Mutating a minibinder against a DUF5615 domain-containing protein

The target is a bacterial DUF5615 domain-containing protein, with the sequence: MKIKLMLDEDVQIELASALKAEGIDAISAQEFGRKGLPDEEQLNFANNNGRVIFTYNVGDFVKLHGTFITQGRDHQGIVVSKQLPISQALKGLLRLVNTLSADEMANRLEFLSNWLE

The starting minibinder, our first template, is: QRRAARRFFISFDSRTGELRLGDGVIRVPNKGGPVSKAEFARQARRLIRRLRREAARERSARIRQRLENAAIYLEILLESLDDYPDGQRLYRIR

Computed backbone of the complex, before any changes:
């Protein structure tokens, strides 16, 4: 029921460590040698592992989300953001994960900026 | 923290075509039924203009950000429209 995260390749690997230190189940695409793979493969990997993906690539992931929705394909959730310092991204992600369940994030796209207030 | 997050989020419901911006800010209901890509584009462009106008008048930075994010979301979907197959169901936007 709790959200598990996957950080896309463009996200600081240290953010995964910071999330883990806060008790959040988070992995980074960089840790699994997935750097440089197409965005759809990154999303499919996150989906197959029951994870919400976090990325700084707003444009490509909104487009990918739209493609999945129109094709009737499920995903476990997408969080997009402009580039942020680790401390800001951590704050927003903690707020999101402590508020939404994994079920609530399924097939949903969220802007992290809405969680920073 | 939980209270703030429950009130303000952006979501797109592919079954209804509804773009939600949290409670009471902007609601984009879809009347149902699929529409052509051209009709979807017309509706999306109209809504983007409305969202941009409302964001420009909005004094709350938080609400303005949500309106701008909704506009960004629709702009990206509109740019990707040619990637959808002919005959793909697209729900109406108001």

All structures here are computer predictions, and each effect comes from comparing predicted interfaces rather than from measurement.

1. What does S80M, in the binder's third helix, do? Predicted binding is weaker. The serine rests against the target's K63, whereas with methionine the binder cannot be placed with confidence. The longer side chain may lack room here.

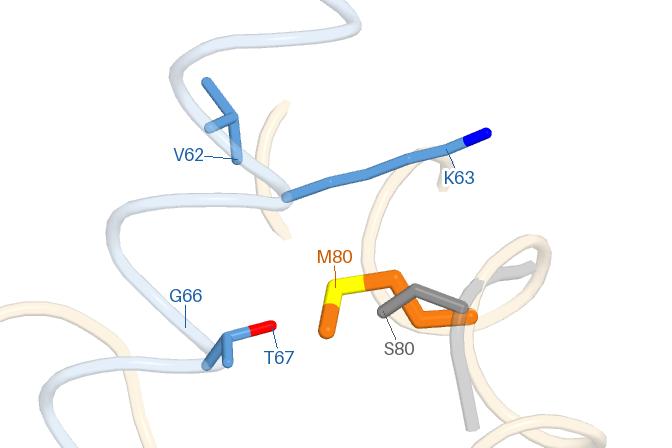
S80M near target V62, K63, G66 and T67, with the old side chain gray, the new one orange and target residues blue. Dashes in these pictures mark polar contacts in a single prediction; a bond that most other predictions lack is treated as absent in the text.

2. How does S14I, in a binder loop, fare? The predicted effect is neutral. Serine has no stable contact, while isoleucine reaches the target's I69 and T70. Binder F9 also meets target E110, and binder Y84 hydrogen-bonds to the backbone of target G66. Added contacts need not add up to a better design.

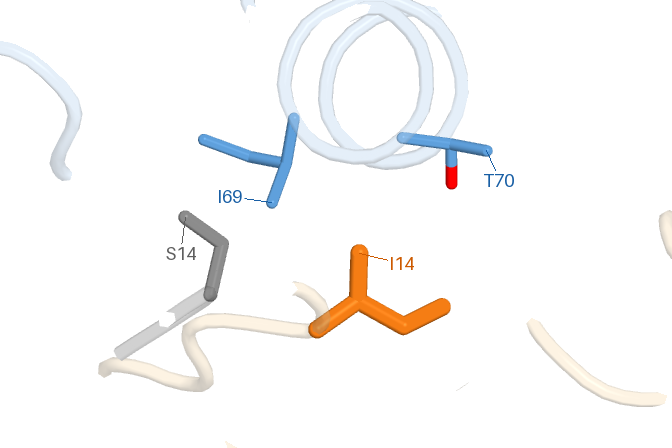
S14I with target I69 and T70.

3. What follows from R6I, in the first helix? Predicted binding is about the same. Arginine only grazes the target's T99, and isoleucine holds no lasting contact. The binder settles differently, but this peripheral side chain seems to matter little.

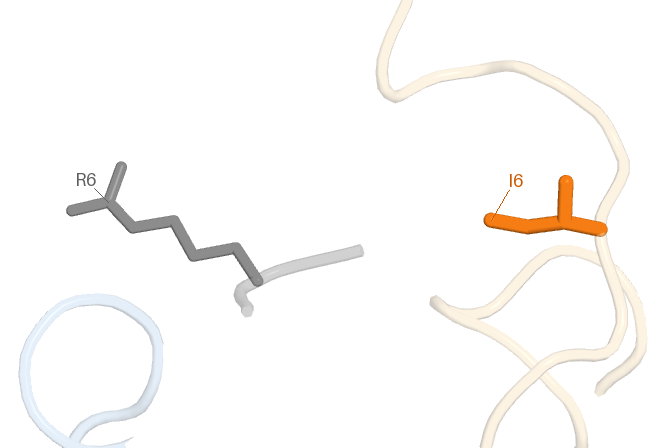
R6I, with the old binder overlaid on the new pose and no target residue near enough to draw.

4. What happens with S80D? The predicted effect is negative. Serine's contact with the target's K63 gives way to an uncertain complex. Aspartate could in principle pair with that lysine, but an opposite charge nearby guarantees nothing, and its extra bulk may not fit.

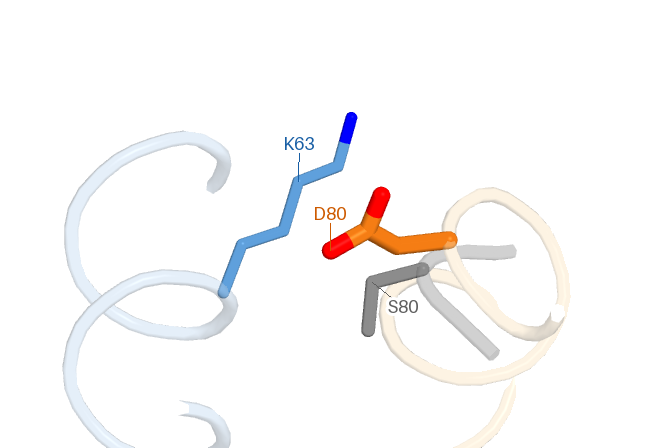
S80D beside target K63.

5. How does the loop mutation F9I turn out? Predicted binding hardly changes. Phenylalanine lies against R108 on the target's strand, while isoleucine just brushes L100, R108 and E110. The ring appears dispensable in this template.

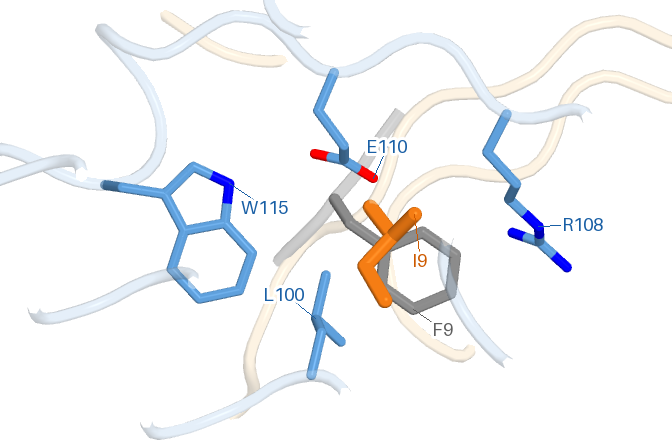
F9I with target L100, R108, E110 and W115.

6. And S80R? Predicted binding weakens, and no reliable arrangement replaces the one with serine against the target's K63. Charge repulsion is possible, but methionine and aspartate also do worse here. Their common feature is that all are larger than serine, which suggests a size limit.

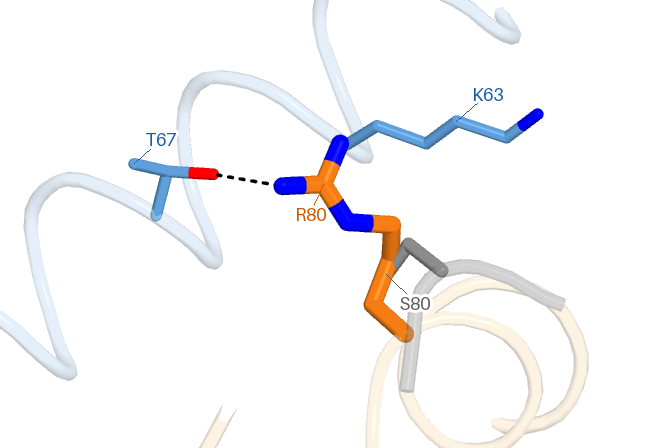
S80R near target K63 and T67.

7. What does N69P do in the third helix? Its predicted effect is negative. The asparagine sits against the target's F111 and hydrogen-bonds to S113 and N114; with proline, the binder's position is uncertain. Proline cannot supply those side-chain bonds and tends to break helices, so either could be responsible.

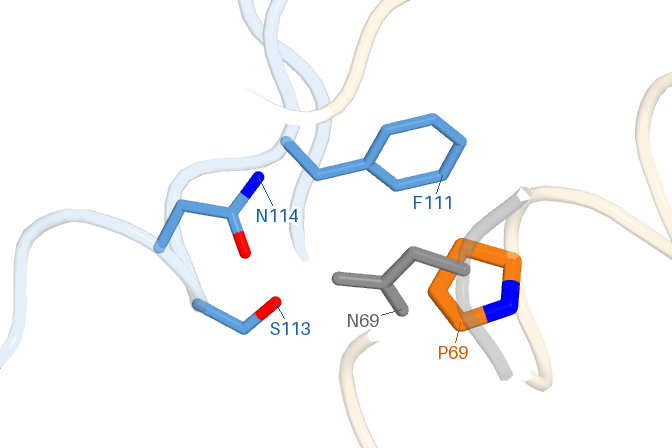
N69P with target F111, S113 and N114.

8. How does Q65N, a turn earlier in that helix, compare? Predicted binding stays level. Glutamine touches the target's S113, and the shorter asparagine hydrogen-bonds to S113 and N114. The binder also moves, and its Y84 leaves target T70 to touch and hydrogen-bond with T67. These changes may simply offset one another.

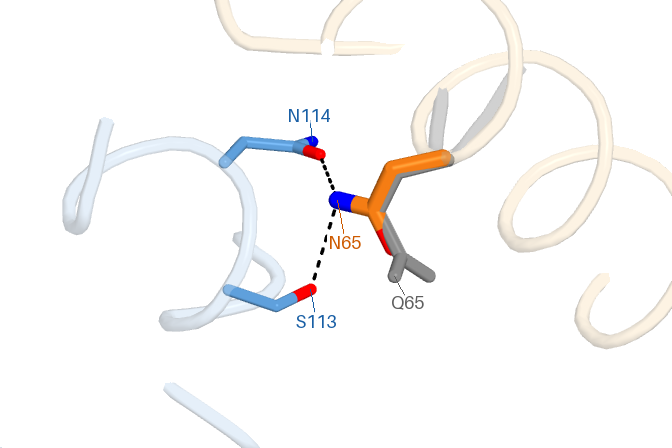
Q65N with target S113 and N114.

9. What comes of F9Y? The predicted effect is negligible. Tyrosine keeps phenylalanine's contact with the target's R108 and adds a hydrogen bond to it, as the binder repositions. An exposed hydrogen bond competes with water, which may be why it earns so little.

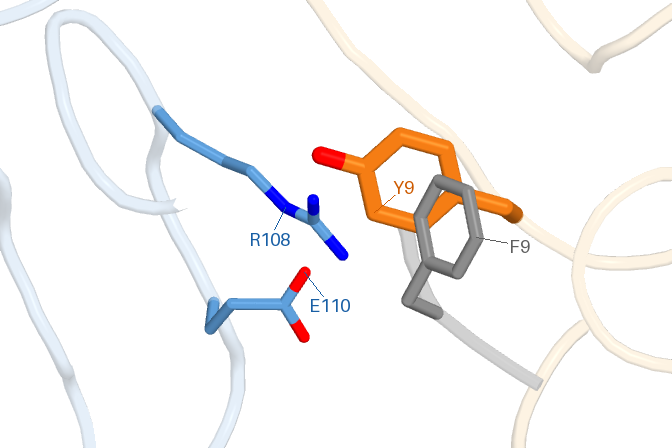
F9Y with target R108 and E110.

10. What about R62Y, in the binder's third helix? Predicted binding is essentially unchanged. Neither arginine nor tyrosine engages the target consistently, which fits the indifference to this swap.

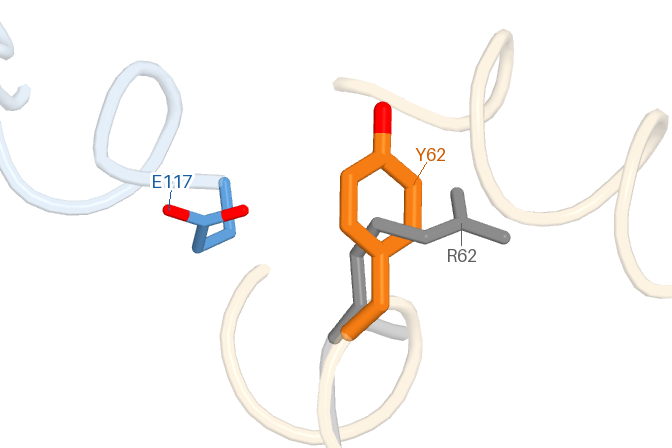
R62Y near target E117.

11. How does Q65R fare? The predicted effect is positive. Arginine keeps glutamine's contact with the target's S113 and adds a hydrogen bond to its backbone. Asparagine also forms hydrogen bonds here without benefit, so arginine's reach to the backbone, or its charge near the acidic target residue E117, may be what counts. Q65R joins the template.

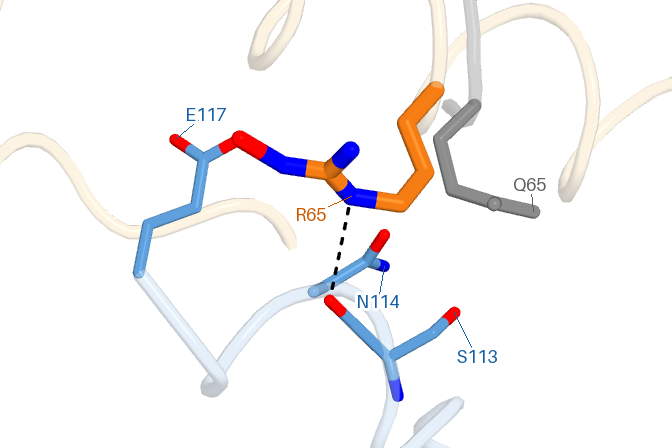
Q65R with target S113, N114 and E117.

12. What does R7P do in the first helix? Predicted binding is weaker than the template's. The arginine hydrogen-bonds to the backbone of target T99 and leans on T99 and W115, while the proline variant finds no dependable placement. Lost contacts and a distorted helix are both plausible causes.

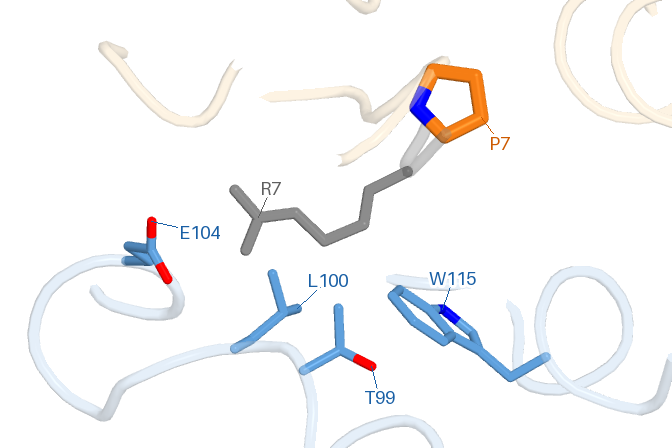
R7P with target T99, L100, E104 and W115.

13. How does I76Q, in the third helix, turn out? The predicted effect is strongly negative. Isoleucine nestles against G59, V62 and K63 on a target helix; with glutamine, the complex cannot be modelled confidently. Glycine, valine and the lysine's carbon stem offer a largely nonpolar surface, which probably suits a hydrocarbon much better than an amide.

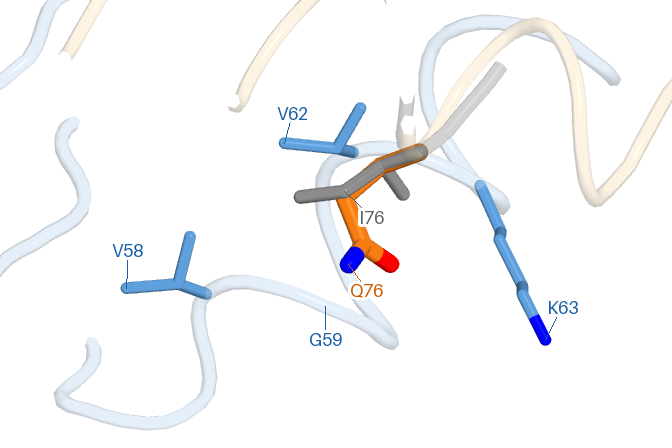
I76Q with target V58, G59, V62 and K63.

14. What happens next door with L77R? Predicted binding is much stronger. Leucine only skims the target's V62 and G66, whereas arginine lies against both. The binder shifts, and its Y84 gains a hydrogen bond to target T67. Arginine's long stem can likely cover this surface while its charged tip stays in water. The template now carries Q65R and L77R.

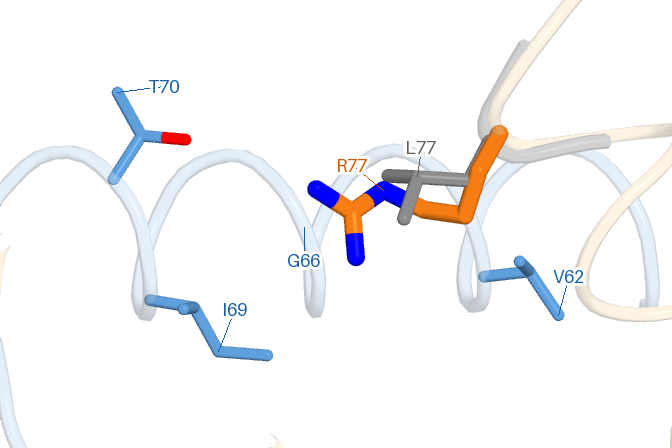
L77R with target V62, G66, I69 and T70.

15. What follows from L19Y, in the binder's second strand? The predicted effect is large and positive. Neither leucine nor tyrosine has a stable target contact, but the binder reseats itself. Its A4, R7 and F8 gain contacts with target E104, W115 and L100, respectively. Meanwhile, binder R62 loses a salt bridge to target E117, and binder R66 leaves target N114. Tyrosine may act indirectly through the binder's fold, though the contacts do not show how. L19Y is carried forward.

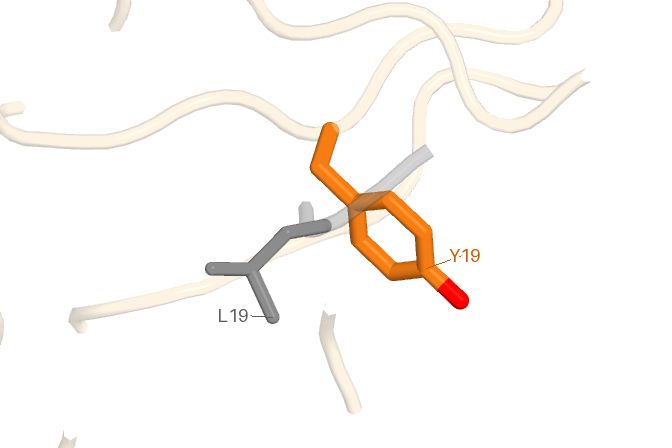
L19Y, with the old binder overlaid on the new pose and no target residue near enough to draw.

16. How does R77M compare? Predicted binding is far weaker. Arginine contacts the target's V62 and G66, but methionine keeps only G66. As the binder moves, its R66 regains target N114, its A4 loses target E104, and its F8 loses target L100 and R108. Since arginine outperforms both leucine and methionine, its length or charged tip seems to matter more than hydrophobicity. The template keeps R77.

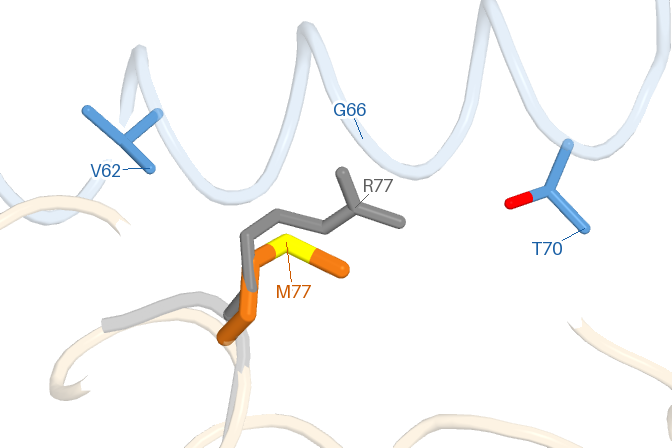
R77M with target V62, G66 and T70.

The best design combines L19Y, Q65R and L77R. Its modelled interface is confident, and its predicted binding is much stronger than that of the start: QRRAARRFFISFDSRTGEYRLGDGVIRVPNKGGPVSKAEFARQARRLIRRLRREAARERSARIRRRLENAAIYLEIRLESLDDYPDGQRLYRIR

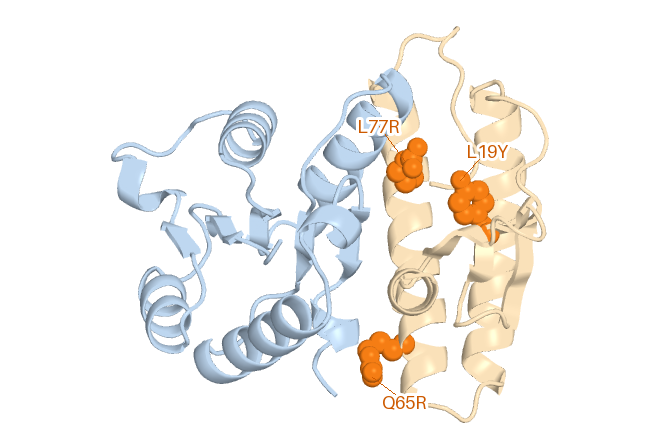
The final complex, with the target pale blue, the binder pale orange and the side chains that differ from the start as orange spheres.

So what does this target want? The predictions favor a binder helix spanning two patches. At the target helix bearing G59, V62, K63 and G66, they favor hydrophobic isoleucine at binder position 76, arginine at 77 and small serine at 80. At the target's F111, S113 and N114, they favor hydrogen-bonding side chains: arginine at 65 and asparagine at 69. Between these, binder I72 and Y73 cover target F111, although neither is tested by mutation.

On one flank, binder R7 meets target W115, while binder F8 and F9 lie along the target strand from R108 to F111. Position 9 tolerates isoleucine or tyrosine in the starting design. On the other flank, binder Y84 hydrogen-bonds to target T67. Away from the interface, the predictions favor tyrosine at binder position 19.

They disfavor larger residues at binder position 80, polar glutamine at 76, leucine or methionine at 77, and proline at the helical positions 7 and 69. Extra contacts alone, as at 9 and 14, bring no predicted gain.